Client: The target is a bacterial CRM domain-containing protein: MTSSNADKKHLRRLGHNLKPVVTVAGNGLTENVTNEIERALTDHELIKIKLVAEDRDAKKALTNTICTGHNATLVQSIGHMLLIYRKAKTPDPRLSNLLR

The starting antibody Fv, numbered sequentially along each chain, is: VH: QVQLVESGGGVVRPGRSLRLSCAASGFTFSDHNMNWVRQAPGKGLEWVAYILFVFGHKYYRDSVKGRFTISRDDSKNTLYLQMNSLRTEDTAVYYCARVLFLIIPGHGRVRLMDVWGLGTTVTVSS VL: DIVMTQSPLSLSVTPGEPASISCRSSQSLLAPDGDNFLDWYLQKPGHSPQLLIYLGSNRFSGVPDRFSGSGSGTEYTLKISRVEAEDVGVYYCMQQYKLPLTFGQGTKLEIK

The predicted pose of the binder on its target:
Amino acid sequence: MTSSNADKKHLRRLGHNLKPVVTVAGNGLTENVTNEIERALTDHELIKIKLVAEDRDAKKALTNTICTGHNATLVQSIGHMLLIYRKAKTPDPRLSNLLR
Amino acid sequence: QVQLVESGGGVVRPGRSLRLSCAASGFTFSDHNMNWVRQAPGKGLEWVAYILFVFGHKYYRDSVKGRFTISRDDSKNTLYLQMNSLRTEDTAVYYCARVLFLIIPGHGRVRLMDVWGLGTTVTVSS
Amino acid sequence: DIVMTQSPLSLSVTPGEPASISCRSSQSLLAPDGDNFLDWYLQKPGHSPQLLIYLGSNRFSGVPDRFSGSGSGTEYTLKISRVEAEDVGVYYCMQQYKLPLTFGQGTKLEIK
């Protein structure tokens, strides 16, 4: 899906000024957080998530769980921020960060 | 100066094919989504197709799905519209239009069709 | 598909007088963030379209102050405070709320 260096560079540029749609904190991936991530991917395709994890290993594990669980591509992971992508079947030009 | 110039229009019989080109200059073509919009003689504007600069994802109006293919070659700064199985109702002037991306205070991310080409005429008749 | 309906379809105006063009959508173009996903274009005779107004009320760069957009939801208006000869052409509204992108049928503005 996300395969070329040019496409990844474009996604990072598009994502640079995005605000996080959700924060994953001490409660981890609750049902509410999981539902919000799913809705945000469906609506916006490219989203930023704030991860508050105890250490690097915990952040890596959460990142993998989120990407695998939502069938999303990891675009960038820097600091407390995670930028992920999933193509919508029918994107909404007013909501998609690729169309809008 | 930012410029879009279409070519490849002509007169063809129904069922035939044409390939339109849109040559871009004066801007970084690979950073812009692009549209094709058409206008039948004496009629209004009708959106045809949309192509993203990321992944090259393509979207079409229903009446052209399966017959038309939008594509881009970023190395040549060129947008294309391959039109197969042409019908008389496809008769129109075809415009390409650039999408300008802006971040505007109070609105966030905004995408506008700010520059349109000169148009190329396609006539499909028996 | 979102149907865009313009009125009037034709308008004849004395130079220096105001003009007003209406655009109605078959569903709301207002997003939760407060933006109206409605743009206005002018197509001058013999030319390709040019952007005038975006997101309901914002003038695009280089567009004279006499053009203004207003409205929300399903009802939108383009106003020209004092019509000039260069304003002749066909005005289109367009929604970018949902694919397929759709235009109004156009309003032809002429000078008396």
């Amino acid at each position: 899906m996300t395969s070329s260096n040019a496409d990844k560079k474009h996604l990072r540029r598009l994502g640079h000024n995005l605000k996080p749609v959700v924060t994953v904190a001490g409660n981890g991936l609750t049902e509410n957080v999981t539902n919000e991530i799913e809705r945000a991917l469906t609506d916006h395709e490219l989203i930023k998530i704030k991860l508050v994890a105890e250490d690097r290993d915990a952040k890596k594990a959460l990142t993998n769980t989120i990407c695998t669980g939502h069938n999303a591509t990891l675009v960038q992971s820097i600091g407390h921020m995670l930028l992920i992508y999933r193509k919508a079947k029918t994107p909404d030009p007013r909501l998609s960060n690729l169309l809008r | 100066q930012v410029q879009l110039v279409e070519s490849g229009g002509g007169v063809v019989r129904p069922g035939r094919s044409l390939r339109l080109s849109c040559a871009a200059s004066g801007f970084t073509f690979s950073d812009h989504n692009m549209n094709w919009v058409r206008q039948a003689p004496g009629k209004g504007l009708e959106w045809v197709a949309y192509i993203l600069f990321v992944f090259g994802h393509k979207y079409y109006r229903d009446s052209v799905k399966g017959r038309f293919t939008i594509s881009r070659d970023d190395s040549k700064n060129t947008l294309y519209l391959q039109m197969n199985s042409l019908r008389t109702e496809d008769t129109a002037v075809y415009y390409c239009a650039r999408v300008l991306f802006l971040i505007i205070p109070g609105h966030g991310r905004v995408r506008l069709m700010d520059v349109w080409g000169l148009g190329t005429t396609v006539t499909v008749s028996s | 598909d979102i149907v865009m309906t313009q009125s009037p379809l034709s308008l004849s105006v004395t130079p220096g007088e105001p003009a007003s063009i209406s655009c109605r959508s078959s569903q709301s173009l207002l997003a939760p963030d407060g933006d109206n996903f409605l743009d206005w274009y002018l197509q001058k005779p013999g030319h390709s379209p040019q952007l005038l107004i975006y997101l309901g009320s914002n003038r695009f760069s280089g567009v004279p102050d006499r053009f203004s957009g207003s409205g929300s939801g399903t009802e939108y208006t383009l106003k020209i405070s004092r019509v000039e000869a260069e304003d002749v052409g066909v005005y289109y509204c367009m929604q970018q709320y949902k694919l397929p992108l759709t235009f109004g049928q156009g309003t032809k503005l002429e000078i008396k």

Consultant: All structures and outcomes here are computed rather than measured, with each substitution judged by how a predicted interface scores.

Client: The first trial pairs VH Leu52Met with VL Phe37Asn. What happens?

Consultant: Leu52 rests against target Leu98 and Leu99, and Phe37 against target Arg94 and Arg100. Computed binding goes down sharply. The variant has no reliable placement, so I can only infer that flexible methionine or small, polar asparagine supports these residues poorly.

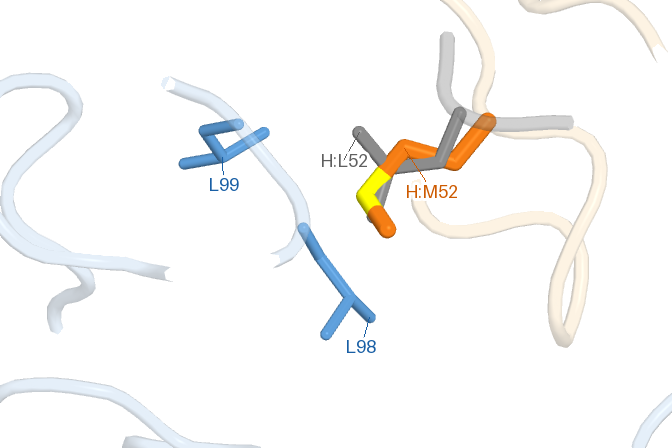
VH Leu52Met beside target Leu98 and Leu99, with the old side chain gray, the new one orange and the target blue. Each close-up shows one of several predicted models, with close polar atoms joined by dashes; only those that persist from model to model count as bonds in the text.

Client: What about VH Phe55Glu and His57Glu with VL Phe37Tyr?

Consultant: Phe55 touches target Thr2, Asp7, Leu11, Tyr85 and Leu98, His57 meets target Lys87, and Phe37 meets the two arginines. This variant is far inferior by the score, and its docking is uncertain. Glutamate at 55 may be unwelcome beside acidic Asp7 and the leucines.

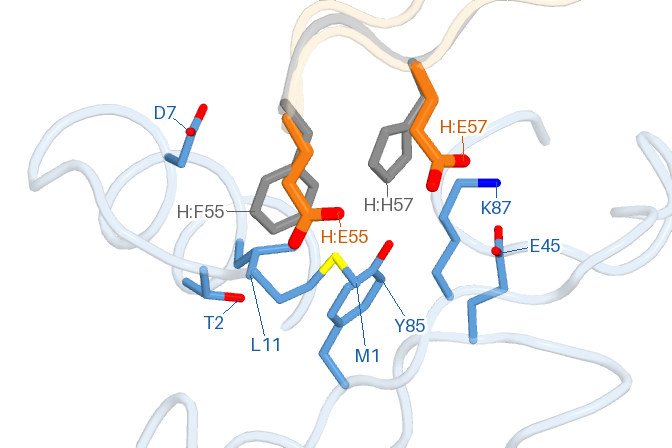
VH Phe55Glu and His57Glu overlaid on the parent's pose, near target Asp7, Leu11, Tyr85 and Lys87.

Client: And VH Phe55Tyr with His57Asn?

Consultant: The same contacts around target Leu11 and Lys87 are at stake. Computed binding goes up, making this the parent, the design that subsequent substitutions build on. Tyr55 retains a backbone hydrogen bond to target Asp7 and packing against Leu11 and Tyr85. Asn57 still meets Lys87 and adds a hydrogen bond to Tyr85. Keeping a ring while adding that bond plausibly helps.

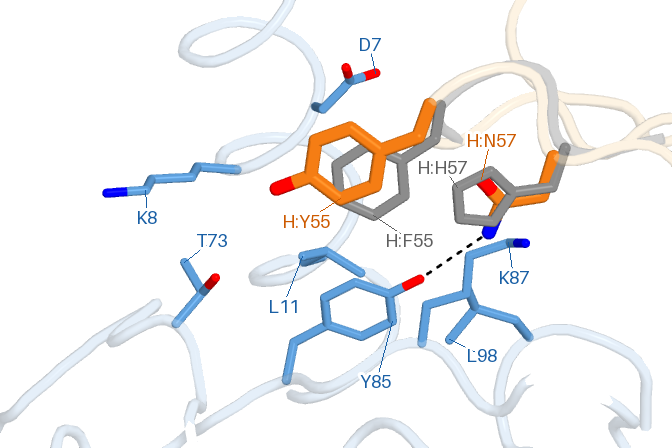
VH Phe55Tyr and His57Asn with target Asp7, Leu11, Tyr85 and Lys87.

Client: How do VL Lys98Glu and Leu101Tyr fare?

Consultant: Lys98 only grazes target Pro93, and Leu101 has no consistent contact. The pair is superior by the score, and both are carried forward. Glu98 stays peripheral, while Tyr101 lies against Pro93, and VH Arg109 and Arg111 gain hydrogen bonds to target Asn97. Aromatic rings suit proline, and glutamate may suit nearby target Arg94, so either could contribute.

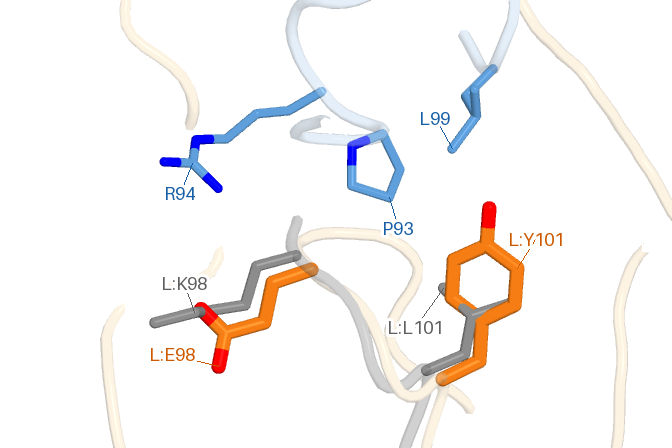
VL Lys98Glu and Leu101Tyr near target Pro93, Arg94 and Leu99.

Client: What do VH Phe53Met and Val110Thr do?

Consultant: Phe53 covers His10 and Leu14 on a target helix, while Val110 brushes target Arg100. Computed binding goes down. The replacements keep those contacts, but VH Asn33 and His107 lose hydrogen bonds to target Leu98 and Arg100, respectively. Perhaps the loops settle less well around the target's tail.

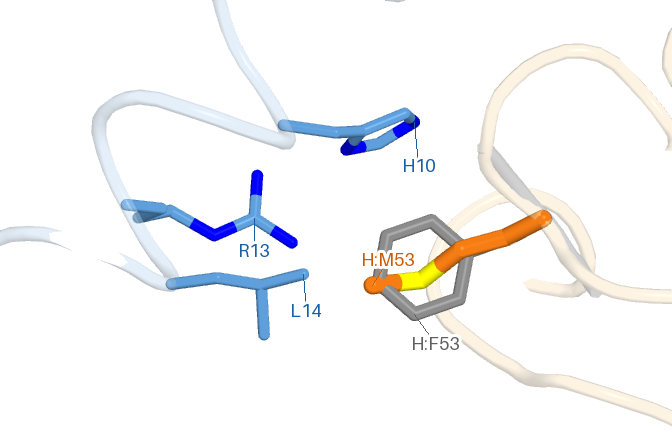
VH Phe53Met beside target His10, Arg13 and Leu14.

Client: Suppose VH Val110Thr comes with VH Arg111Thr and VL Asp35Asn?

Consultant: Arg111 hydrogen-bonds to the backbone of target Asn97, Leu98 and Arg100. Asp35 forms a salt bridge with Arg100, which Val110 skims. By the score, the result is much inferior. The binder shifts, Thr111 bonds to the backbone of target Leu99, and Asn35 and Thr110 hardly reach Arg100. Losing the salt bridge and the arginine's bonds together may loosen the hold on the tail.

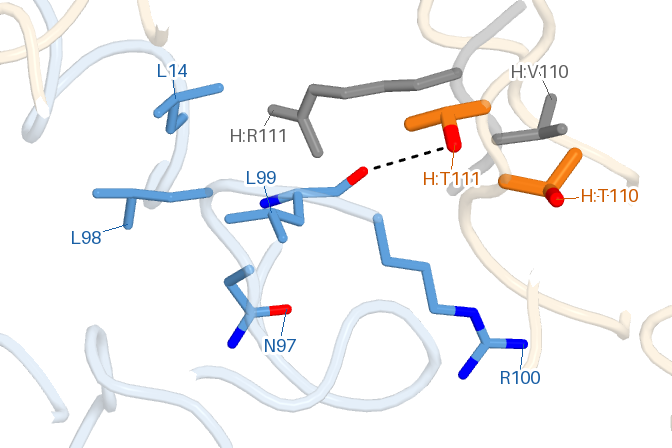
VH Arg111Thr and Val110Thr with target Asn97 through Arg100.

Client: What about VH Phe53Ala with Arg111Leu?

Consultant: Phe53 sits on target His10 and Leu14, and Arg111 bonds to the tail's backbone. Computed binding goes down steeply, with no dependable pose. Alanine removes most of the packing surface and leucine's side chain cannot hydrogen-bond, so both sites may suffer.

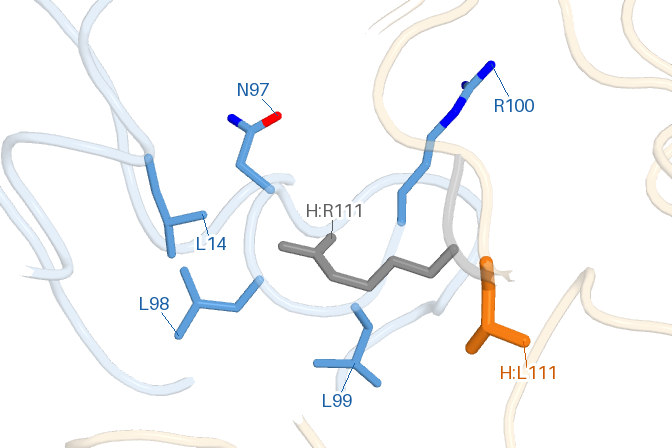
VH Arg111Leu overlaid on the parent's pose, near target Leu14 and Asn97 through Arg100.

Client: And VH Tyr55Ser and Tyr59Met with VL Gln96Ile?

Consultant: Tyr55 contacts target Met1, Asp7, Leu11 and Tyr85, Tyr59 leans on target Pro91, and Gln96 grazes target Pro93 and Arg94. The combination is inferior by the score. Ser55 hydrogen-bonds to Asp7 but gives up the ring's packing, while Met59 and Ile96 make only glancing contact. A new polar bond probably cannot repay the lost aromatic surface.

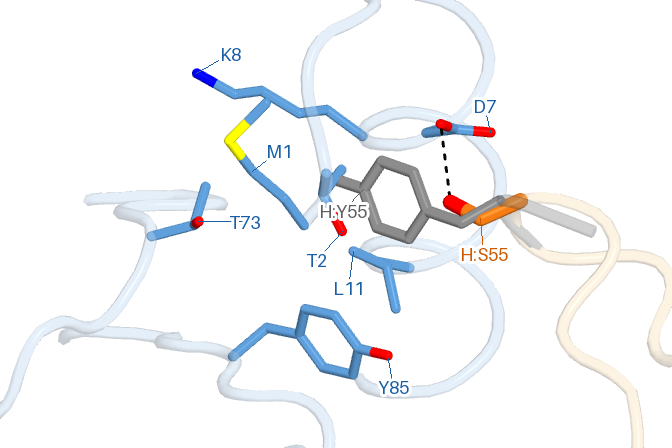
VH Tyr55Ser among target Met1, Asp7, Leu11 and Tyr85.

Client: What follows from VH Val54Pro with VL Asp35Phe and Leu99Gly?

Consultant: Val54 touches target His10 and Leu11, Asp35 pairs with target Arg100, and VL Leu99 meets target Pro93. Computed binding goes far down. No trustworthy structure shows why, but proline may distort its loop, phenylalanine removes a charge, and glycine leaves no side chain to pack.

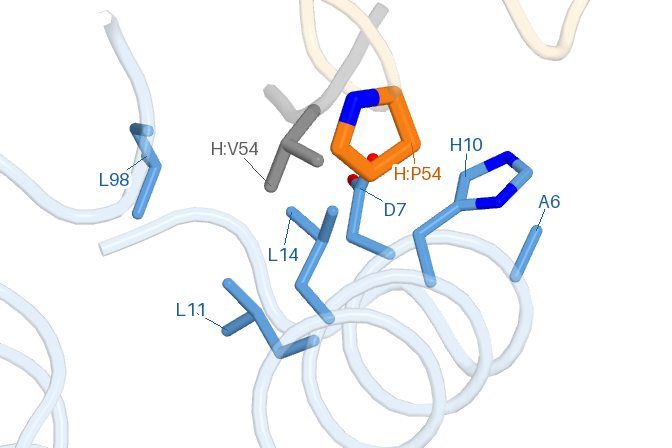
VH Val54Pro overlaid on the parent's pose, beside target His10, Leu11 and Leu14.

Client: How about VH Asn57Trp and Tyr59Asp?

Consultant: Asn57 bonds to target Tyr85 and touches Lys87, while Tyr59 rests on target Pro91. This pair scores as inferior to the parent. Trp57 preserves both contacts, but Asp59 has no lasting partner. That points to the lost ring against proline, although tryptophan's bulk could also matter.

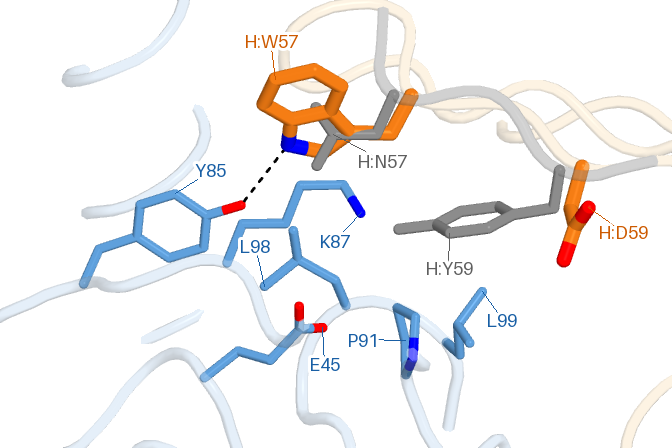
VH Asn57Trp and Tyr59Asp with target Tyr85, Lys87 and Pro91.

Client: What happens with VL Asp33Glu, Phe37Gln and Tyr97Gln?

Consultant: Asp33 forms a salt bridge with target Arg100, Phe37 lies against Arg100 and Arg94, and Tyr97 both packs against and hydrogen-bonds to Arg94. Computed binding goes down heavily, and the placement becomes uncertain. Glutamine may be a poor replacement for flat rings supporting arginine side chains.

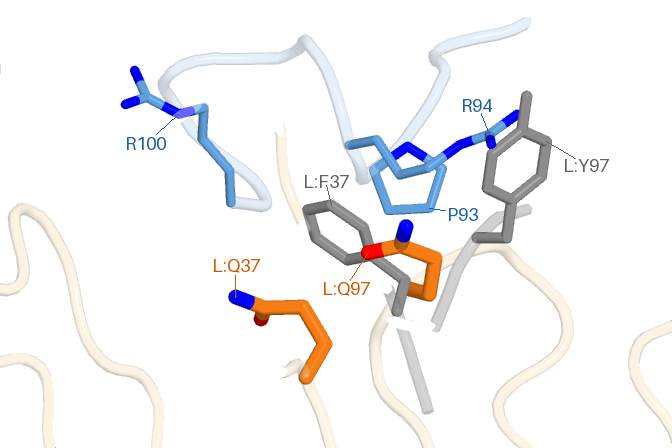
VL Tyr97Gln and Phe37Gln near target Pro93, Arg94 and Arg100.

Client: And VH Ser30Thr with Arg111Ile?

Consultant: Ser30 just reaches target His10, whereas Arg111 bonds along the tail. The variant is far inferior by the score and cannot be placed with confidence. Like leucine, isoleucine offers the target's backbone no polar side chain, which may be the cost.

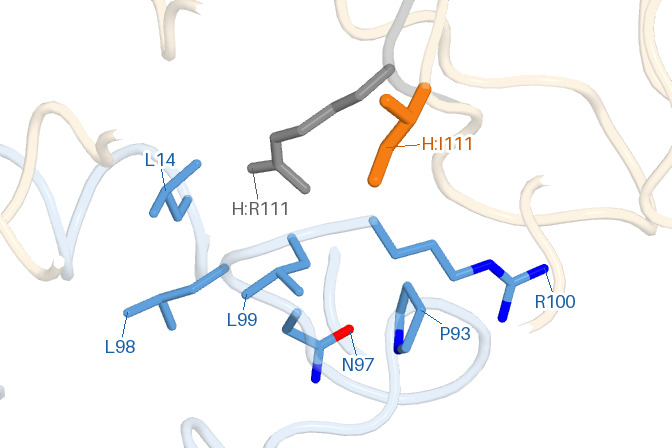
VH Arg111Ile beside target Asn97 through Arg100.

Client: What about VH Gly56Ser and Arg111Thr with VL Pro32Ser?

Consultant: Neither Gly56 nor Pro32 contacts the target consistently, and Arg111 holds the backbone of target Asn97, Leu98 and Arg100. Computed binding goes up, and all three substitutions enter the parent. Thr111 bonds to the backbone of target Leu99. VH Phe101 gains packing against target Leu99 and Arg100, and VH Val54 against target Leu98, though VH Arg109 loses some hydrogen bonds.

Threonine may make room while keeping a polar contact that leucine and isoleucine cannot offer. Yet it also appears in the much inferior variant with VH Val110Thr and VL Asp35Asn, so context matters. The serines make no steady contacts, but could alter loop shape.

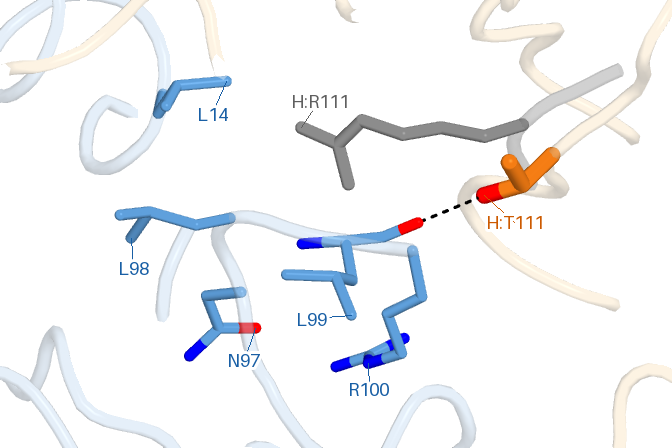
VH Arg111Thr with target Leu14 and Asn97 through Arg100.

Client: How do VH Ser30His, Val54Met and Tyr55His fare?

Consultant: Ser30 grazes target His10, Val54 meets target His10, Leu11 and Leu98, and Tyr55 covers target Asp7, Leu11 and Tyr85. Computed binding goes down markedly. Met54 takes over the tyrosine's patch, His55 loses steady contact, and His30 stays marginal. The loop appears to rearrange, with methionine perhaps a poor stand-in for the ring.

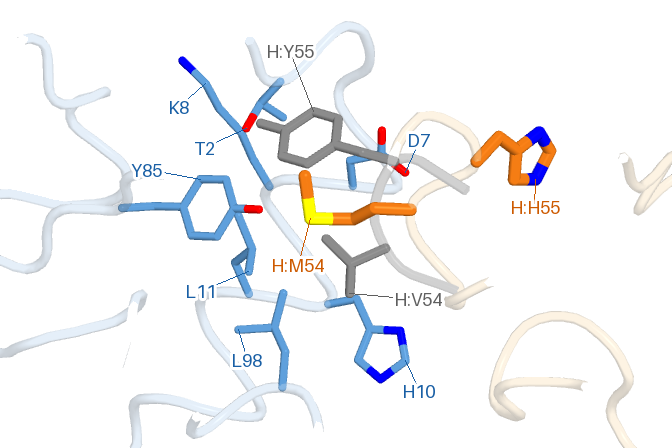
VH Val54Met and Tyr55His among target Asp7, His10, Leu11 and Tyr85.

Client: And VH Val54Ile and Phe101Tyr with VL Phe37Val?

Consultant: Val54 touches target His10, Leu11 and Leu98, Phe101 touches target Leu14, Leu99 and Arg100, and Phe37 touches target Arg94. By the score, this is greatly inferior. Ile54 adds Leu14, but VH Tyr101 trades its leucine packing for a bond to the backbone of Leu98. Val37 still meets Arg94, which gains salt bridges to VL Asp33 and Asp35 while losing hydrogen bonds to VL Tyr97. The new contacts apparently do not compensate, though no single substitution can be blamed.

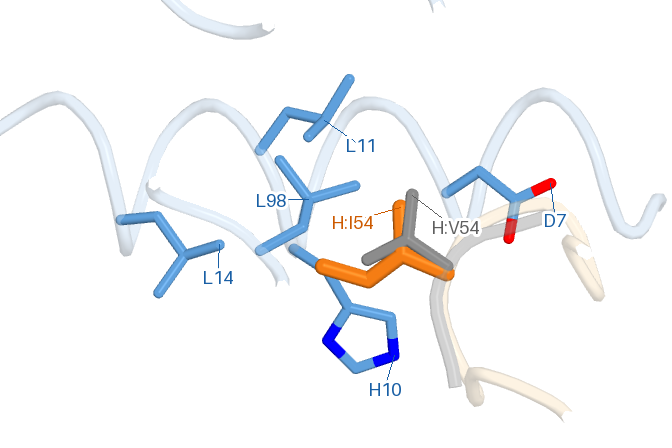
VH Val54Ile beside target His10, Leu11, Leu14 and Leu98.

Client: Which design is best overall?

Consultant: It carries VH Phe55Tyr, Gly56Ser, His57Asn and Arg111Thr with VL Pro32Ser, Lys98Glu and Leu101Tyr. It is far superior to the start by the score, with a confidently predicted interface. Its sequence is: VH: QVQLVESGGGVVRPGRSLRLSCAASGFTFSDHNMNWVRQAPGKGLEWVAYILFVYSNKYYRDSVKGRFTISRDDSKNTLYLQMNSLRTEDTAVYYCARVLFLIIPGHGRVTLMDVWGLGTTVTVSS VL: DIVMTQSPLSLSVTPGEPASISCRSSQSLLASDGDNFLDWYLQKPGHSPQLLIYLGSNRFSGVPDRFSGSGSGTEYTLKISRVEAEDVGVYYCMQQYELPYTFGQGTKLEIK

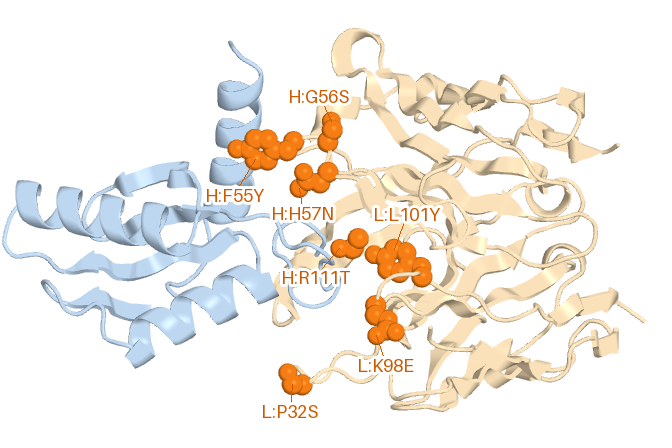
The final complex, with the target pale blue, the binder pale orange and side chains that differ from the start as orange spheres.

Client: What does this target want from a binder?

Consultant: The predictions favor aromatic and hydrophobic packing, edged with polar bonds. On the target's helix, that means VH Phe53 against His10 and Leu14, compact VH Val54 against Leu11, and acidic VH Asp31 opposite Arg13. A tyrosine or phenylalanine ring at VH 55 covers target Leu11 and Tyr85, with VH Asn57 bonding to the latter.

Along the tail, they favor rings: VH Tyr59 on target Pro91, VL Tyr101 on target Pro93, and VL Phe37 and Tyr97 on target Arg94. VL Leu99 also covers those prolines. Hydrophobic VH Leu52 and Phe101 meet the tail's leucines, while polar VH Asn33, Arg109 and Thr111 bond to its backbone.

They disfavor replacing those rings with small or acidic residues, putting leucine or isoleucine at VH 111, and exchanging packing for extra polar contacts. Because every trial combines substitutions, each preference at a single position remains an inference.